Mutations in a nanobody designed against TonB

The target is the energy transducer TonB from Sphingorhabdus, or possibly one domain of it.

Target sequence: MAMKPILYTGICAAMLCAAPCSASSAEGSGVASSVEAITADYPVRALREGRQGTVIVQVTVAPDGRPKSCLVSSSSGHADLDRAACTSAMRAGGFPPISAQAGERHYLRKAEFRIEE

Starting nanobody, numbered sequentially along the chain: QVQLQESGGGLVMTGGSLRLSCAVSGRTFSGMPMAWFRQAPGKEREFVSGMLWDGDYTYSADSVKDRFTISRDKTKNTVYLQMNSLKPEDTAVYYCAALDDNYGFDYEDEDTYDYWGQGTQVTVSS

Modelled complex:
Amino acid sequence: MAMKPILYTGICAAMLCAAPCSASSAEGSGVASSVEAITADYPVRALREGRQGTVIVQVTVAPDGRPKSCLVSSSSGHADLDRAACTSAMRAGGFPPISAQAGERHYLRKAEFRIEE
Amino acid sequence: QVQLQESGGGLVMTGGSLRLSCAVSGRTFSGMPMAWFRQAPGKEREFVSGMLWDGDYTYSADSVKDRFTISRDKTKNTVYLQMNSLKPEDTAVYYCAALDDNYGFDYEDEDTYDYWGQGTQVTVSS
């Protein structure tokens, strides 16, 4: 039995300790999240046991718009929620095709798991 | 733990078809990444096609996406690779692979997968 440790080094955190990139701050009045939200299927056991959190994943998309990989960029702290976020992001679609010369694209997606009650 | 065993390989003529099977023993779950890889003599192992266990989503390498279809039968705990319009360059040992979790996976990266079958030989002759 093998566990494959996945290195999720807070990609955003490592890049932020250097001086803020001045060019990046010009895209709006403040740092607005460019992370598009998705609706993810809430895992039944997580819902029953009250696990909540937010997952940010990076989806890599082939030029034809098909998702080919998913990387957890910011974990919820719960493996089942993180898995559900990647599964949902891979199935959601909505990635337009582009020129094959442009290569792969990376998109950030946010899945929020909250229990209203 | 997961065990994988391939079958269905053999000799086939160019233009023919073949269906490979991968019997899955042990734990499965919705969202479990599954894939087929192949290795031709003298070459590195390469990705062929992948899917999530309980989903309709599939992803195939460009070289085979119009000819090969990955699927599964949950009743038989089996993953299939339907290979049509076979060419001599498809000659290889074909391997089934699975990841027992999906902590950030890439279908094409063989290091993603924790479990592998022993392989089944496919030979496409002229």

All structures and outcomes here are computed predictions, untested by experiment.

1. Methionine in place of the nanobody's Leu52 (CDR2), with alanine in place of Tyr103 (CDR3), is predicted to bind better and becomes the parent. Leucine only grazes target Thr87 and Arg91, whereas flexible methionine settles against the helix at Thr87 and Met90. Alanine trades tyrosine's contacts with target Ile6 and Ala79 for Asp82. Either mutation could supply the gain.

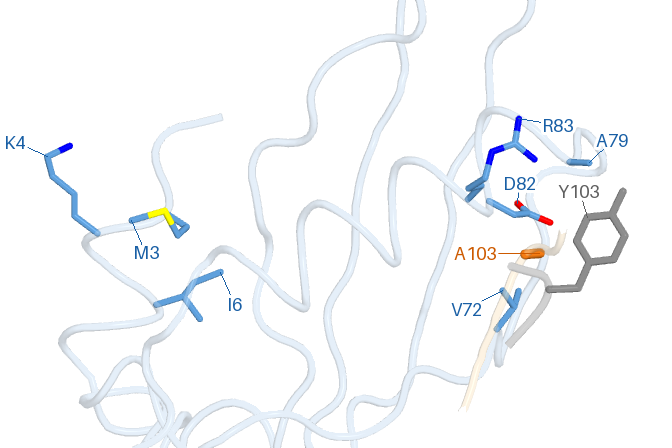
Alanine (orange) in place of Tyr103 (gray), with target residues in blue, including Ile6, Ala79 and Asp82. The close-ups each come from a single predicted structure, whose polar contacts are dashed; the text follows the consensus of the predictions, so the two can differ.

2. Valine in place of Met52 gives a large predicted loss, and the parent stays. No reliable complex emerges; the short, branched side chain may be unable to reach target Thr87 and Met90.

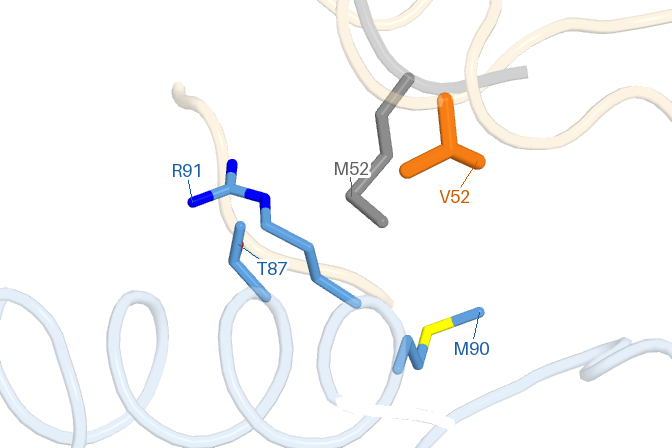
Valine in place of Met52, with target Thr87, Met90 and Arg91.

3. Arginine in place of Tyr57 (CDR2), with alanine in place of Phe105 (CDR3), is expected to hurt badly and is discarded. In the parent, these rings rest on target Pro67 and Met90, respectively. The variant cannot be placed with confidence, plausibly because it gives up both hydrophobic contacts.

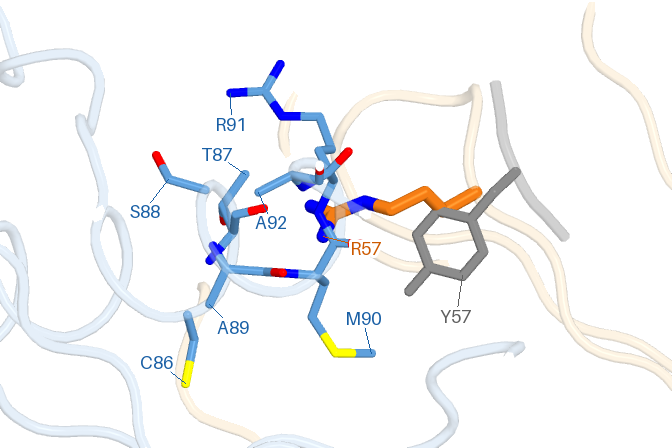
Arginine in place of Tyr57, overlaid on the parent's pose, with target Met90 and Arg91.

4. With phenylalanine in place of Tyr107 (CDR3), predicted affinity is higher, making this the parent. Both residues lie against target Lys68 and Met90 and form a backbone hydrogen bond with Lys68, while binder Phe29 loses contact with target Arg83. The contacts do not explain the gain, though a less polar ring may suit this site.

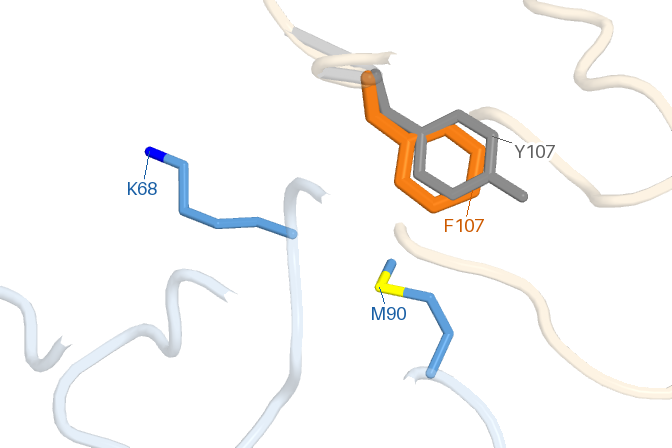
Phenylalanine in place of Tyr107, the old binder overlaid on the new pose, with target Lys68 and Met90.

5. Phenylalanine in place of Met52 leaves predicted affinity about level, so methionine stays. The ring touches target Met90 as well as Thr87, which methionine contacts in this parent. The position appears to accept extra bulk without rewarding it.

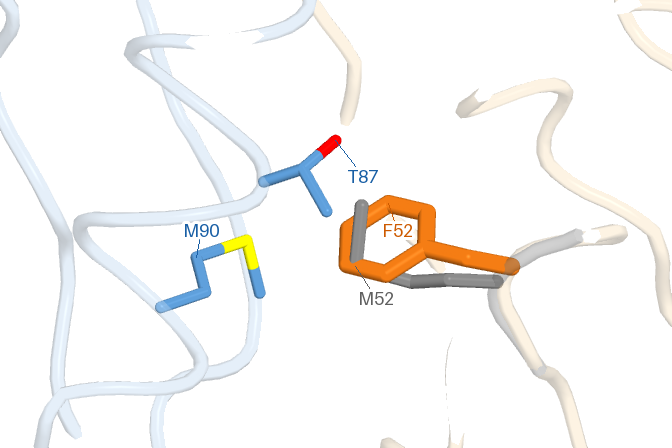
Phenylalanine in place of Met52, with target Thr87 and Met90.

6. Glutamate in place of Asp106 and arginine in place of Tyr113, both in CDR3, make little predicted difference and are dropped. Either acid meets target Ser69, and position 113 has no steady partner. Binder Met52 gains contact with target Arg91, and binder Trp53 with target Arg83 and Cys86, perhaps offset by binder Phe105 leaving target Met90.

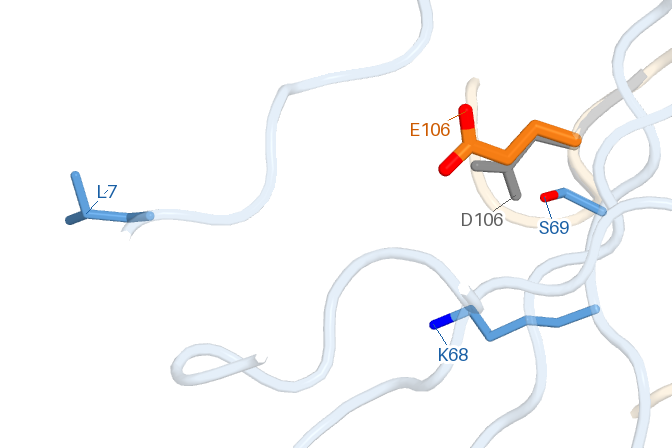
Glutamate in place of Asp106, with target Lys68 and Ser69.

7. Glutamate in place of Asn102 (CDR3) is predicted to be neutral and is not kept. Both residues merely brush target Arg83, and the added charge forms no salt bridge.

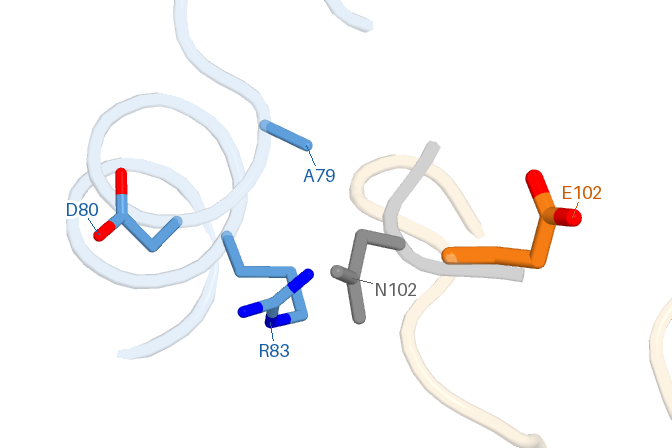
Glutamate in place of Asn102, with target Ala79, Asp80 and Arg83.

8. Leucine in place of Tyr57 is predicted to bind about as well, and tyrosine remains. Leucine still covers target Pro67 and Met90 but cannot hydrogen-bond to the Pro67 backbone, and binder Phe107 slips off Met90. Hydrophobic contact seems to matter more here than the hydroxyl.

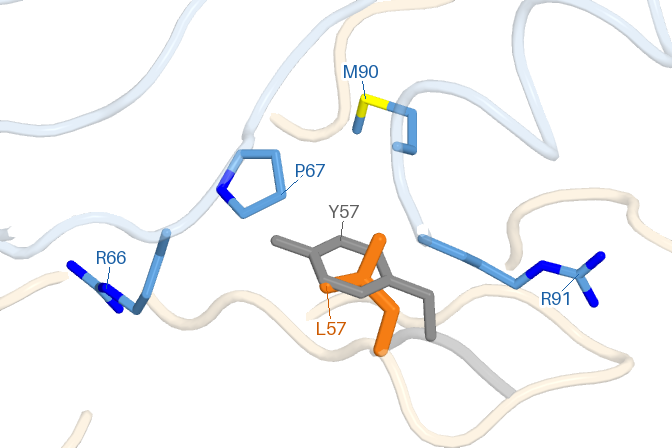
Leucine in place of Tyr57, with target Pro67 and Met90.

9. Glycine in place of Asp56 (CDR2) hardly changes predicted affinity and is set aside. It removes a salt bridge to target Arg91, suggesting that this pair contributes little, as is common where water competes for the charges.

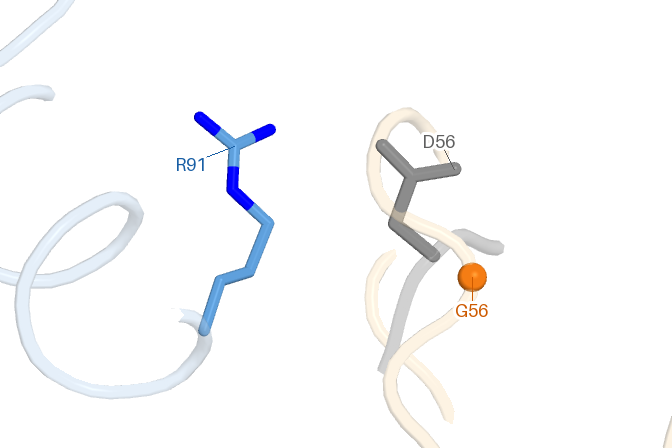
Glycine in place of Asp56, with target Arg91.

10. Methionine in place of Phe107 is predicted to bind worse, so the ring stays. The backbone bond to target Lys68 survives, but side-chain packing against Lys68 and Met90 disappears, a likely cause. In the binder's framework, Ser60 also loses its hydrogen bond to target Arg66, and Lys65 its salt bridge to target Asp64.

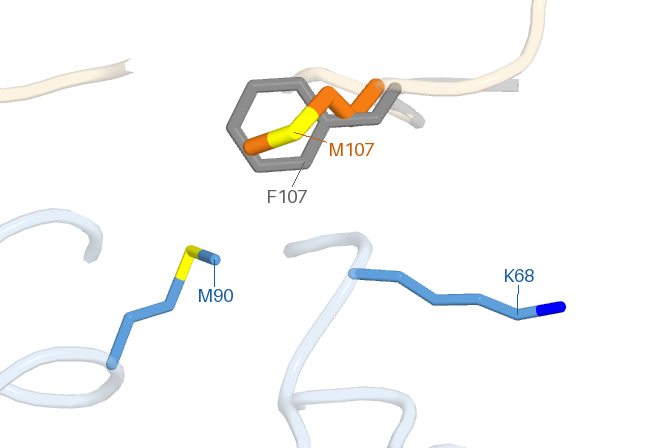
Methionine in place of Phe107, with target Lys68 and Met90.

11. Serine in place of Gly104 (CDR3) is expected to help and is carried forward. Glycine only skims target Cys70 and Val72, while serine sits against Leu71 and hydrogen-bonds to the Val72 backbone. This probably extends the loop's hold along the target strand.

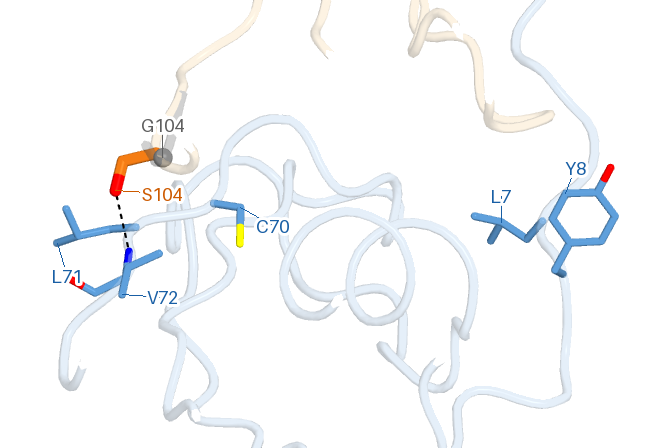
Serine in place of Gly104, with target Cys70, Leu71 and Val72.

12. Glycines in place of Ser30 (CDR1) and Ala103 bring a predicted loss, and the parent stands. Position 30 stays marginal to target Arg83, whereas position 103 exchanges packing against target Asp82 and Arg83 for glancing contacts. Binder Glu108 also stops packing against target Lys68. The missing methyl group is the likelier cause, though it is not tested alone.

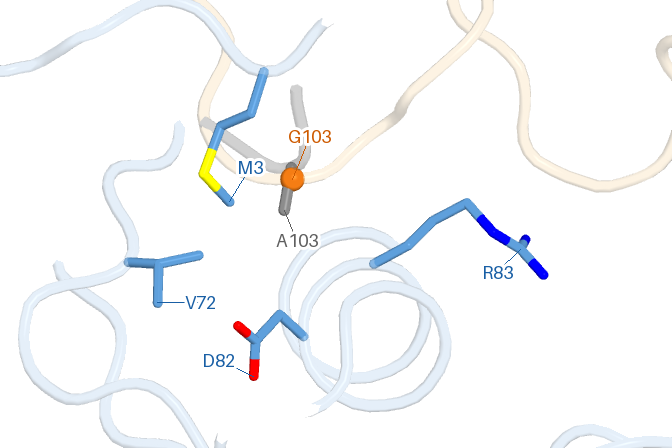
Glycine in place of Ala103, with target Val72, Asp82 and Arg83.

13. With serine in place of Asp56 and tyrosine in place of Ala103, predicted affinity is lower, and neither is kept. Asp56 has no steady contact in this parent; serine touches target Arg91, which gains a salt bridge to binder Asp54. Tyrosine keeps target Arg83 but swaps Asp82 for Ala79. Together with variant 1, this suggests that alanine fits better, although both comparisons involve a second mutation.

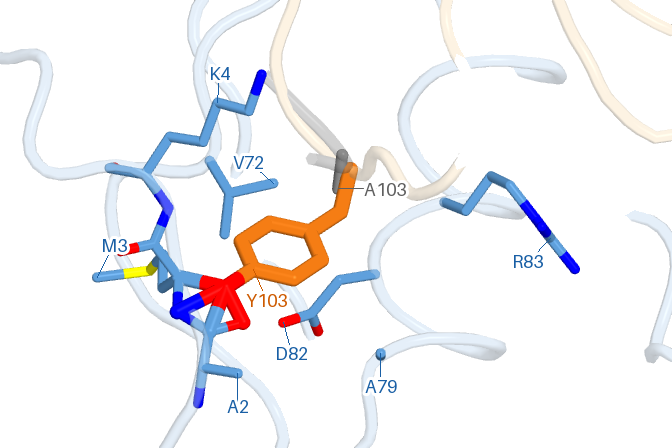
Tyrosine in place of Ala103, with target Ala79, Asp82 and Arg83.

14. Alanine in place of Ser104, with tyrosine in place of Phe107, is predicted to bind far worse and is rejected. The parent's contacts with target Leu71, Val72, Lys68 and Met90 cannot be compared, since no dependable pose results. Removing serine's hydroxyl and reversing variant 4 may both contribute.

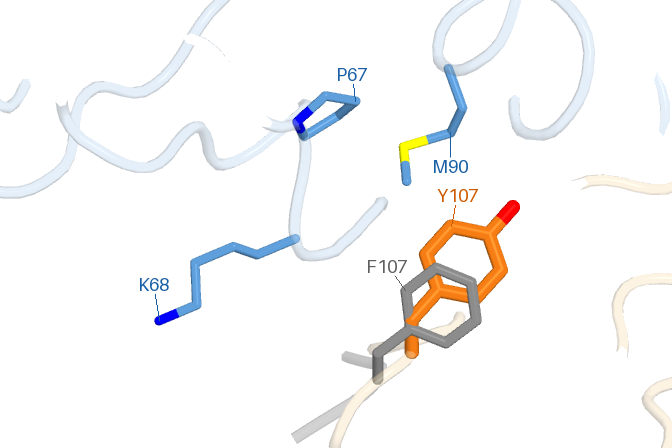
Tyrosine in place of Phe107, with target Pro67, Lys68 and Met90.

15. Asparagine in place of Ser104, with isoleucine in place of Phe105, yields no clear predicted change, leaving the parent in place. Asparagine preserves the contact with target Leu71 and the hydrogen bond to Val72. Isoleucine keeps the backbone bond to target Cys70 but loses the ring's packing against Cys70 and Met90. New contact between binder Tyr57 and target Arg91 may compensate.

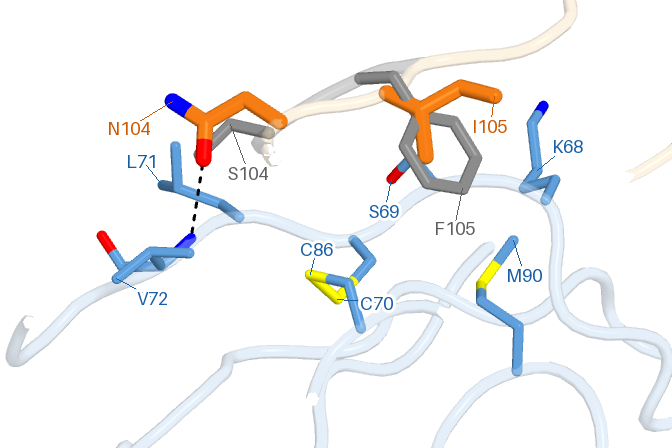
Asparagine in place of Ser104 and isoleucine in place of Phe105, with target Cys70, Leu71, Val72 and Met90.

The best design is variant 11, which carries Met52, Ala103, Ser104 and Phe107. Its interface is modelled with confidence, and it is predicted to bind far better than the starting nanobody.

Final sequence: QVQLQESGGGLVMTGGSLRLSCAVSGRTFSGMPMAWFRQAPGKEREFVSGMMWDGDYTYSADSVKDRFTISRDKTKNTVYLQMNSLKPEDTAVYYCAALDDNASFDFEDEDTYDYWGQGTQVTVSS

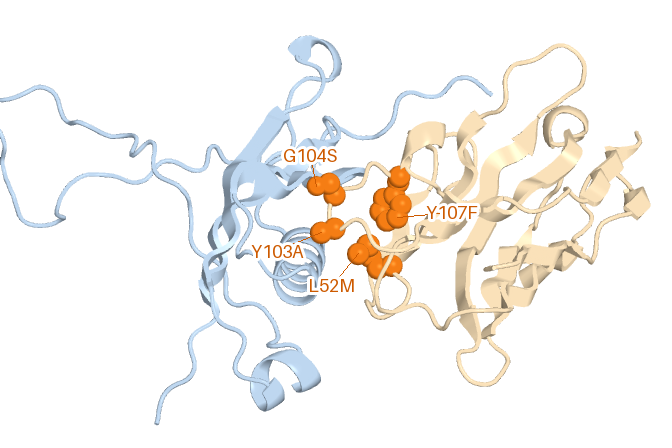
The final complex, with the target pale blue, the binder pale orange and the mutated side chains as orange spheres.

The predictions favor a CDR3 that follows the target strand from Lys68 to Val72, held by backbone hydrogen bonds from binder positions 105 and 107. Phenylalanine is preferred at 107, a small hydrogen-bonding residue at 104, and probably alanine at 103. Around target Pro67, Thr87 and Met90, they favor hydrophobic CDR2 side chains: methionine or phenylalanine at 52, and tyrosine or leucine at 57. Binder Tyr59, Ser60, Asp62, Lys65 and Glu108 engage the charged target patch of Asp64, Arg66 and Lys68, but are never varied.

The predictions disfavor valine at 52, methionine or tyrosine at 107, arginine at 57 combined with alanine at 105, and probably glycine or tyrosine at 103. The charge changes tried at 56, 102 and 113 offer no predicted gain.